# Tuning a minibinder against a (2Fe-2S)-binding protein

A lone lysine stood out among the mostly uncharged residues of the binding site on this target, a (2Fe-2S)-binding protein from *Halalkalibacter oceani*. Facing it was a 78-residue minibinder that contacted the target through four strands and adjoining loops. Nothing was measured experimentally: all structures and binding effects were computational predictions.

Target sequence: MTSGETVQLKLNGQQQTWHGSPTKPLVDYIRKEAGLTGTKIGCKTGECGACTVLLDGKPVVSCILPTAAVQGAHVETIEGIKQHDIFQRLTDSMIVHGGVQCGFCTPGIMMTVTAYVNAPAPFNGNVAQALKNNLCRCTGYRGIIQAVEKIEKEESDREQHV

Starting binder: GYKIRAIMELAKRGSEYYLVIRAVVEDKDGNKQYFLVVHNLLKNTAKLYPSDDEEAIKEAYEELKENGLVILEREEIQ

Modelled complex:
């Protein structure tokens, strides 16, 4: 989209016009300008996954993306995906399977697993691979994997209509 | 203001999926800055290559393809 203004994007379902520098890192726009602090900042080098958000449904690390890179796209953060049925089901499953982590790593993990359940093919259908670089030192990943696999099976059962 | 365009492509190299984004920002004076973002979806890691030289971005993009990156057919981002 060409504009005489600045970046145009949807953020959690709502159209936004960003009036500041289009080269500002997306995570800084999200946290500082939009006030959505559920997205955490870790390494700032695109390597730890703490800043993961959804870009048109795909997980991306927001710390290294200039805001211009999301022109015309839909960005979703943890604040937005909590309105999704699948988010609540994933949260409940995490609690049951002992996958609940500290508040620092959980938002990025939830973004990644939500993207995985909605579209597993880019991850070769393997949730452990989807989580490979969402770094978490609070607990192991087995509970998280079990929690996601339960929801993945439920979504598969729901998708059996043709 | 600015003129801003971005192109997002899903791609694959070996067993790894990538999101490849090319963006250009033109300021009111006509100065352009280009970006290539290469996001490995399997590893959830990314690299950003900024440049004021469009040809450098084109060469970097073509080198990705020469080194085995295959742009997947036009999948709308969904």
């Amino acid at each position: 989209m060409t504009s005489g203004e600045t970046v145009q994007l949807k953020l959690n379902g709502q159209q936004q016009t960003w009036h500041g520098s289009p080269t500002k890192p997306l995570v800084d726009y999200i946290r500082k300008e939009a006030g959505l602090t559920g997205t955490k900042i870790g390494c700032k080098t695109g390597e730890c996954g703490a800043c993961t958000v959804l870009l048109d449904g795909k997980p991306v690390v927001s710390c290294i993306l200039p805001t211009a890179a999301v022109q015309g796209a839909h960005v979703e953060t943890i604040e937005g995906i909590k309105q999704h049925d699948i988010f609540q089901r994933l949260t409940d499953s995490m609690i049951v399977h002992g996958g609940v982590q500290c508040g620092f790593c959980t938002p990025g993990i939830m973004m990644t697993v939500t993207a995985y359940v909605n579209a597993p093919a880019p991850f070769n259908g393997n949730v452990a691979q989807a989580l490979k670089n969402n770094l978490c030192r609070c607990t192991g990943y087995r509970g998280i994997i079990q929690a996601v696999e339960k929801i993945e099976k439920e979504e598969s059962d729901r998708e059996q209509h043709v | 203001g600015y003129k801003i365009r971005a192109i997002m492509e899903l791609a694959k190299r070996g067993s790894e999926y990538y999101l490849v984004i090319r963006a250009v920002v033109e300021d009111k004076d006509g100065n352009k800055q280009y970006f290539l973002v290469v996001h490995n979806l399997l590893k959830n890691t990314a690299k950003l290559y900024p440049s004021d030289d469009e040809e450098a971005i084109k060469e970097a993009y073509e080198e990705l393809k020469e080194n085995g990156l295959v742009i997947l057919e036009r999948e709308e981002i969904q």

Each design added a mutation to the incumbent, the best binder up to that point, and was compared with it.

## The middle strands and the lysine flank

Q33K, in the binder's third strand, ranked worse than the starting design. The glutamine had only grazed the target's T23. With a positively charged lysine there, the complex could not be modelled reliably, so the contacts offered no explanation. Q33 stayed.

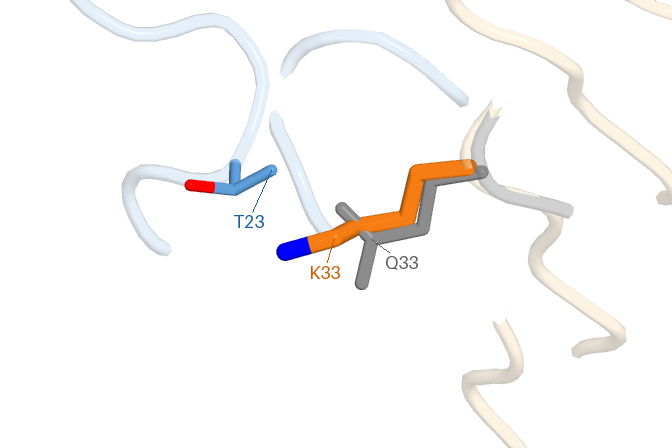
Q33K is shown beside the target's T23, with the old side chain in gray, the new one in orange and target residues in blue. Only one of the repeated predictions is pictured each time, with dashes for its possible hydrogen bonds; some don't hold up in repeat predictions, and the text doesn't count them.

I21Y, in the second strand, was computed to be unfavorable. The isoleucine had rested against A69 in a short target helix, whereas the tyrosine design yielded no trustworthy binding geometry. A large ring with a polar tip may have been too much for that space, and the isoleucine was kept.

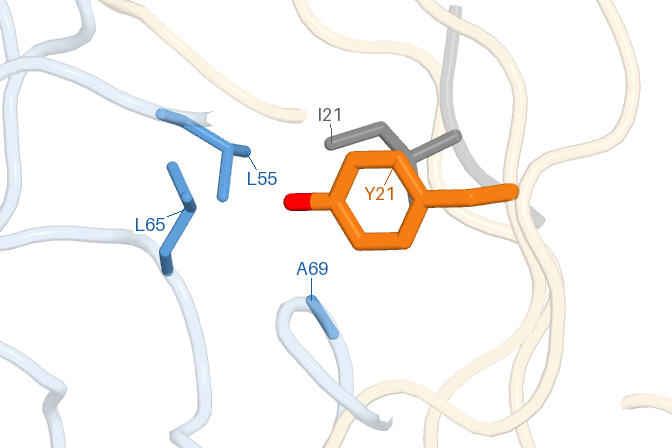
I21Y is laid onto the earlier design's pose, among the target's L55, L65 and A69.

With L10E, in the first strand, predicted binding improved. The leucine had hardly reached the target's K58, but the glutamate lay against it and formed a salt bridge. Charge pairing probably explained the gain, which came despite the loss of a backbone hydrogen bond between the binder's A46 and the target's G46. This design became the incumbent.

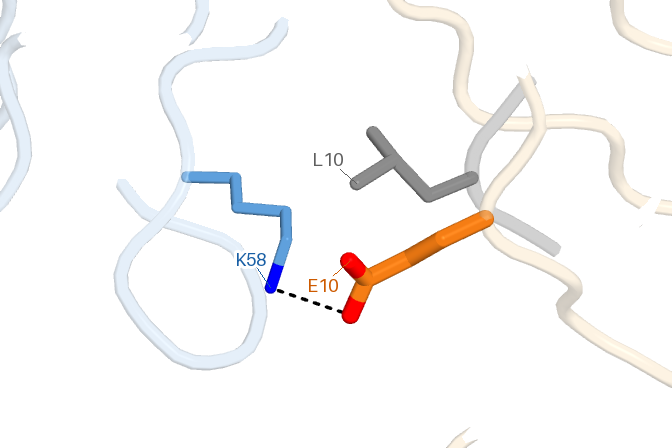
L10E is shown with the target's K58.

## The binder's N-terminal end and the target's short helix

Y2M left predicted binding essentially unchanged. In the binder's opening loop, the tyrosine had lain against the target's S21 and P22 and made a backbone hydrogen bond with its E5. Methionine touched E5 and P22 without that bond, while the binder's I4 gained a backbone hydrogen bond to the target's Q71. The changes may have offset each other, and Y2 remained.

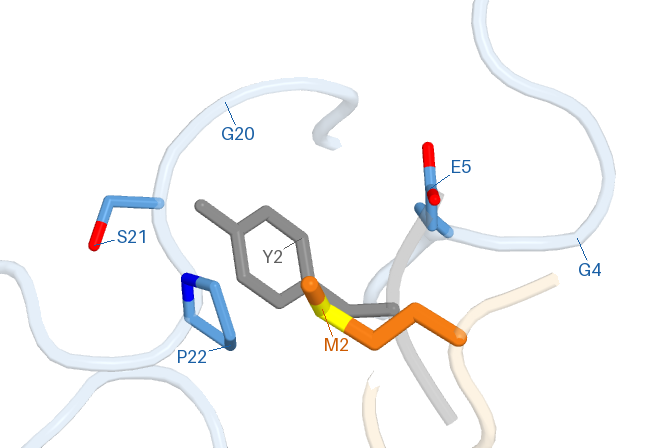
Y2M is shown near the target's E5, S21 and P22.

M8F, in the first strand, ranked about level with the incumbent. Methionine had contacted the target's L55 and D56, while phenylalanine met A69, V70 and A73 instead. The backbone bond from the binder's Y2 to the target's E5 also disappeared. The ring seemed to exchange one patch for another at no net benefit, and it was not adopted.

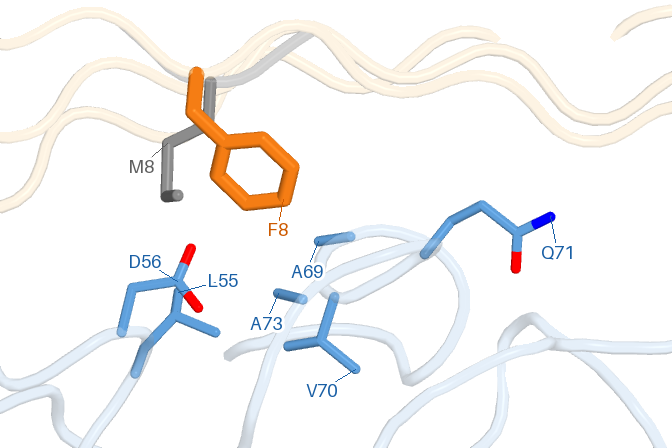
M8F is shown with the target's L55, D56, A69, V70 and A73.

A23V ranked better. On the binder's second strand, alanine had only brushed the target's A68 and A69, and valine settled against both. Its extra methyl groups probably filled a small nonpolar gap, and its β-branched shape is generally well suited to a strand. The incumbent now carried L10E+A23V.

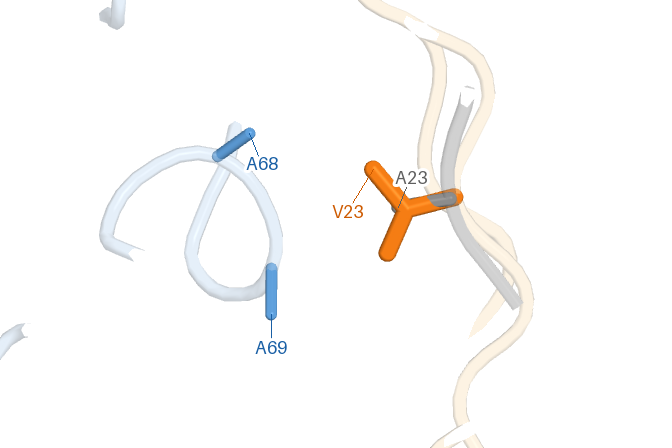
A23V is shown facing the target's A68 and A69.

## Along the second and fourth strands

Predicted binding was reduced by L19A. This second-strand leucine had leaned on the target's K58, whereas alanine kept no consistent contact with the target. Lysine has a long hydrocarbon stem beneath its charge, and the shorter side chain probably left that stem less covered. L19 was retained.

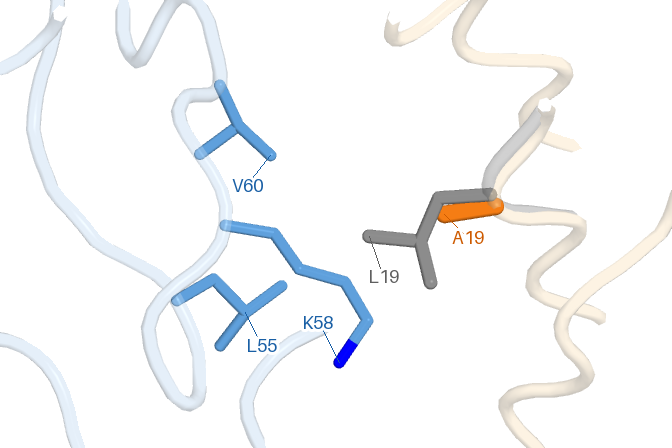
L19A is shown near the target's L55, K58 and V60.

A46S, in the fourth strand, was computed to be neutral. Serine touched the target's I64 as alanine had, and its hydroxyl found no partner on the target. Elsewhere, the binder's H39 switched its hydrogen bond from the target backbone at V61 to P59, and the binder's T45 lost contact with the target's N133. The serine was not carried forward.

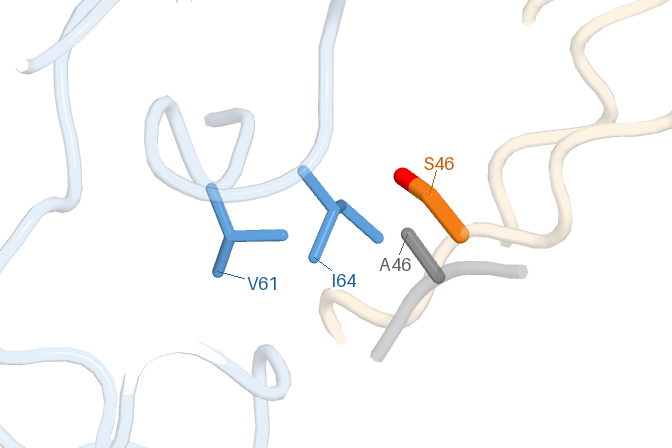
A46S is shown beside the target's V61 and I64.

I21V ranked worse. Both side chains touched the target's A69, so the contacts alone did not account for the drop. Valine is one carbon smaller and may have filled the space less completely. Together with the tyrosine result, this suggested a narrow size preference, and I21 stayed.

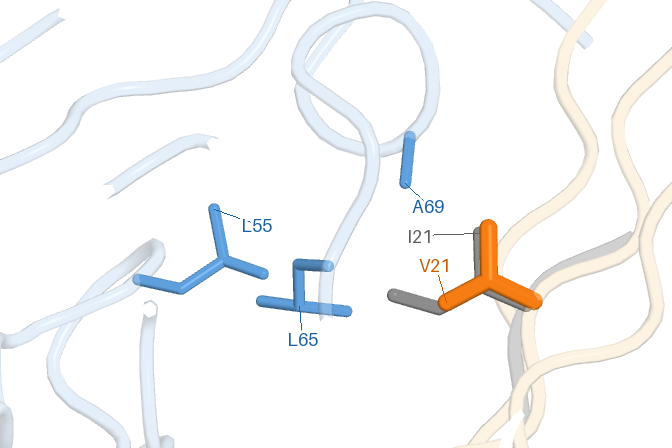
I21V is shown among the target's L55, L65 and A69.

Y17F made no appreciable difference to predicted binding. Either ring, on the binder's second strand, lay against the target's loop residue P122. Aromatic faces pair well with proline, and the tyrosine hydroxyl apparently added little. The incumbent was unchanged.

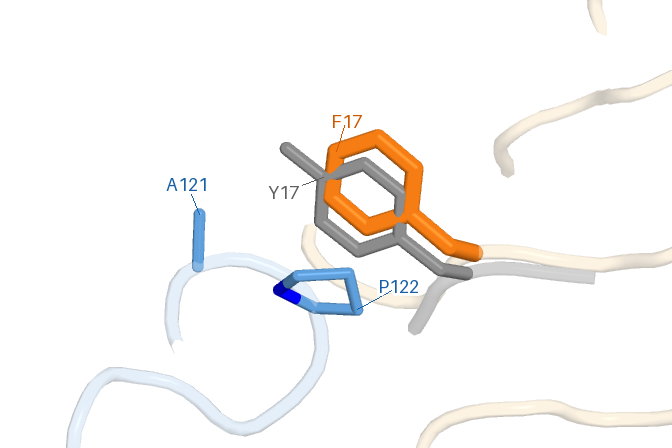
Y17F is shown next to the target's A121 and P122.

L48W, in the fourth strand, ranked about the same as the incumbent. Leucine had touched the target's P66; tryptophan also reached T23 and hydrogen-bonded to the backbone of I64. Other contacts shifted, however: the binder's V37 moved from the target's L65 to P66, its V23 lost A69, and its I4 lost P22. Making room for the indole may have cost as much as it gained, so L48 remained.

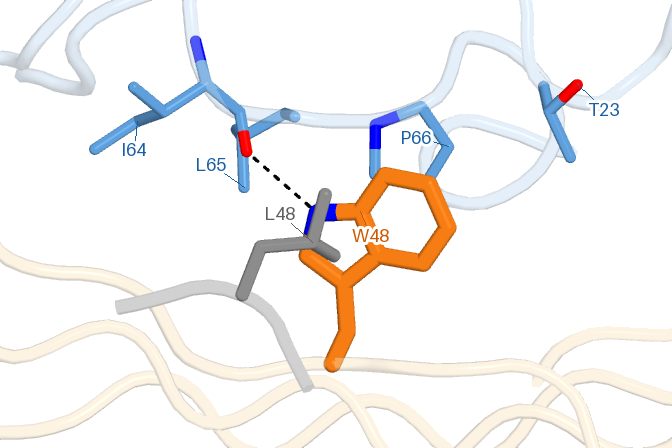
L48W is shown with the target's T23, I64, L65 and P66.

## The surface around K58 and A69

E10V was computed to be strongly unfavorable. Valine still touched the target's K58 but could not form the salt bridge, and the binder's L48 lost contact with the target's P66. Since both leucine and valine fared worse than glutamate, the negative charge appeared to matter more than nonpolar contact here. E10 was kept.

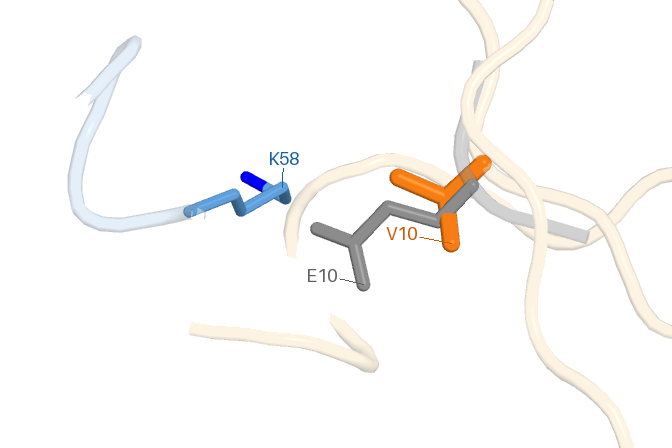
E10V is shown with the target's K58.

With I21L, predicted binding held steady. Leucine preserved the contact with the target's A69, although the binder's L48 again lost P66. Leucine and isoleucine have the same volume, while the smaller valine and larger tyrosine had both ranked worse, so size seemed more important than branching. The incumbent kept its isoleucine.

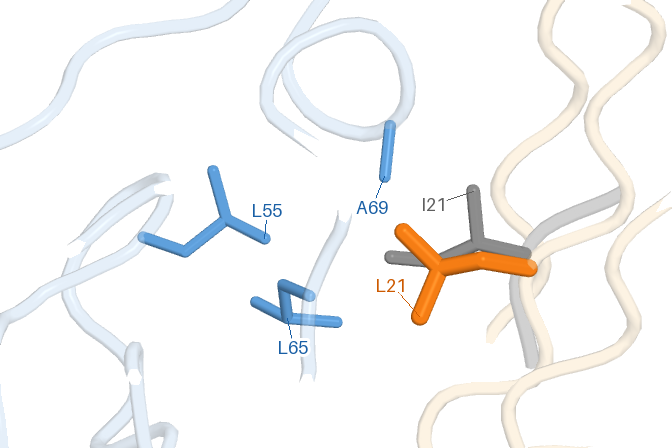
I21L is shown among the target's L55, L65 and A69.

A6M, in the first strand, reduced predicted binding. Alanine had made marginal contact with the target's A68, A69 and Q71, and methionine merely skimmed the last two. The binder's I4 and T45 lost their contacts with the target's P22 and N133, and its E75 came close to the like-charged target residue D56. The longer side chain may have nudged the binder out of place, and it was discarded.

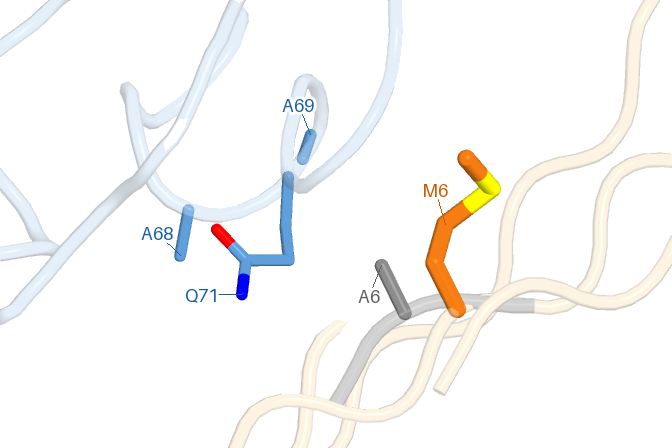
A6M is shown near the target's A68, A69 and Q71.

## The target's G46 loop and the prolines

A46G ranked far better. The binder's alanine had touched the target's I64; glycine gave up that contact and restored the backbone hydrogen bond with the target's own G46. The binder's N44 also gained a hydrogen bond to the target's T112, and Y2 gained contact with S21, while L48 left P66. Lacking the side chain that both alanine and serine carry, glycine probably let the two backbones meet more closely. The incumbent became L10E+A23V+A46G.

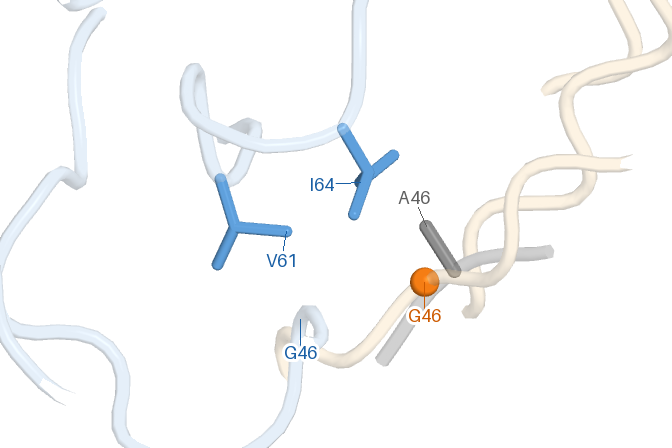
The binder's A46G is shown with the target's G46, V61 and I64.

Y2W was computed to be neither favorable nor unfavorable. Tryptophan covered the target's S21 and P22 just as tyrosine had. Methionine had been neutral too, so this loop position appeared to accept varied large side chains. Y2 stayed.

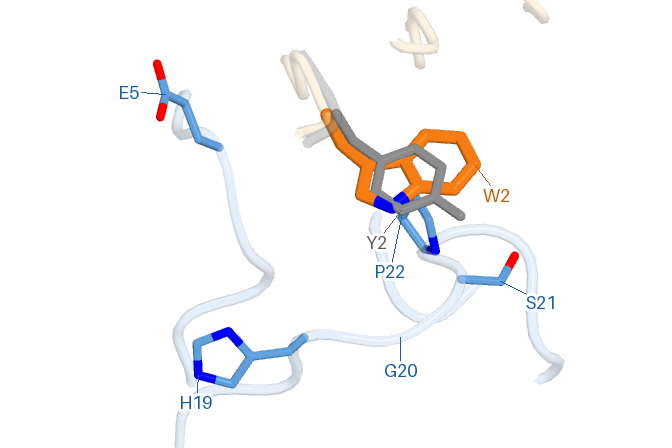
Y2W is shown beside the target's S21 and P22.

Predicted binding fell sharply with F35L, in the third strand. Phenylalanine had spanned the target's T23 and P66, but leucine reached only P66. The binder's G46 lost its backbone bond, N44 lost its bond to the target's T112, and a hydrogen bond to the target's N133 passed from K43 to N44. New contacts by the binder's H39 and L48 did not compensate. The ring probably helped seat the whole sheet, and F35 was retained.

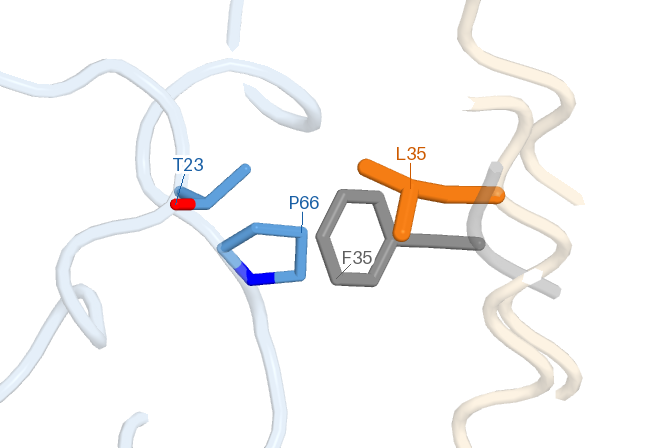
F35L is shown with the target's T23 and P66.

L48F ranked far worse. In this incumbent the leucine lay against the target's I64, whereas phenylalanine contacted P66. The binder's I4 and A6 gained contacts with the target's Q71, but everything gained with A46G was lost, including the hydrogen bonds from the binder's G46 and N44. Tryptophan had been tolerated before that mutation, so bulk alone was an incomplete explanation. The ring may have disturbed the arrangement that glycine allowed, and it was not kept.

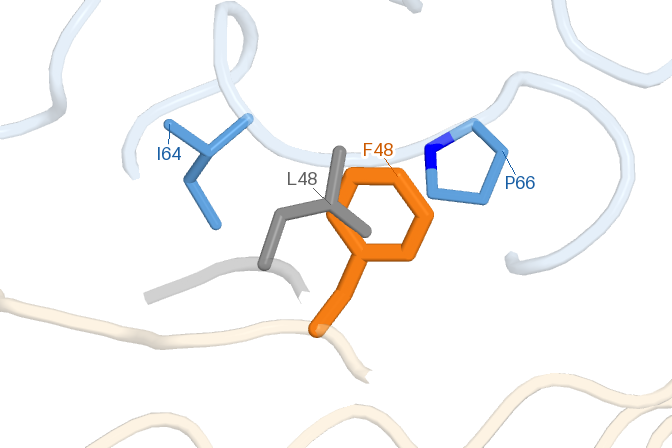
L48F is shown with the target's I64 and P66.

## What this target wants from a binder

The best design overall carried L10E+A23V+A46G. It ranked far better than the start, and its interface was predicted with confidence.

Final binder: GYKIRAIMEEAKRGSEYYLVIRVVVEDKDGNKQYFLVVHNLLKNTGKLYPSDDEEAIKEAYEELKENGLVILEREEIQ

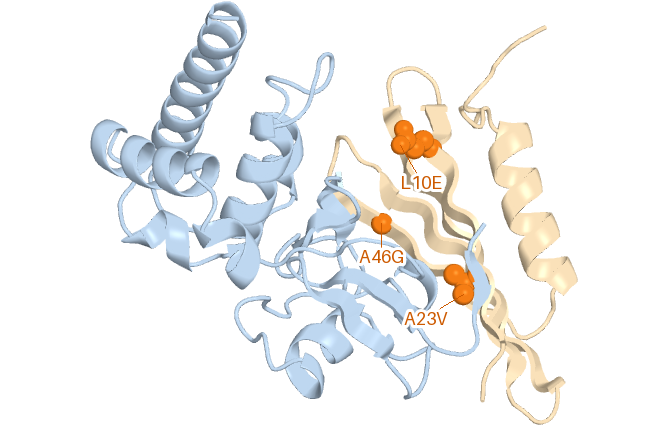
The whole final complex is shown with the target in pale blue, the binder in pale orange and the side chains that differ from the start as orange spheres.

Around the target's K58, the predictions favored glutamate at binder position 10 to pair with the charge and leucine at 19 to cover the side chain. Against the helix bearing A68 and A69, they favored closely fitted aliphatic residues: valine at 23, isoleucine or leucine at 21, and a small alanine at 6. Phenylalanine at 35 was preferred for spanning the target's T23 and P66.

At binder position 46 they favored glycine, bonded to the target's backbone, with leucine nearby at 48. The modelled interface also included hydrogen bonds from the binder's H39, K43 and N44 and first-strand backbone bonds to the target's N-terminus, though these were not tested directly. Positions 2, 8 and 17 tolerated the large replacements tried, without benefit.

The predictions argued against losing the charge at 10, shrinking 19, 21 or 35, and placing methionine at 6, tyrosine at 21, lysine at 33 or phenylalanine at 48. Added bulk was favored only where it appeared to fill a gap without unsettling the rest of the interface.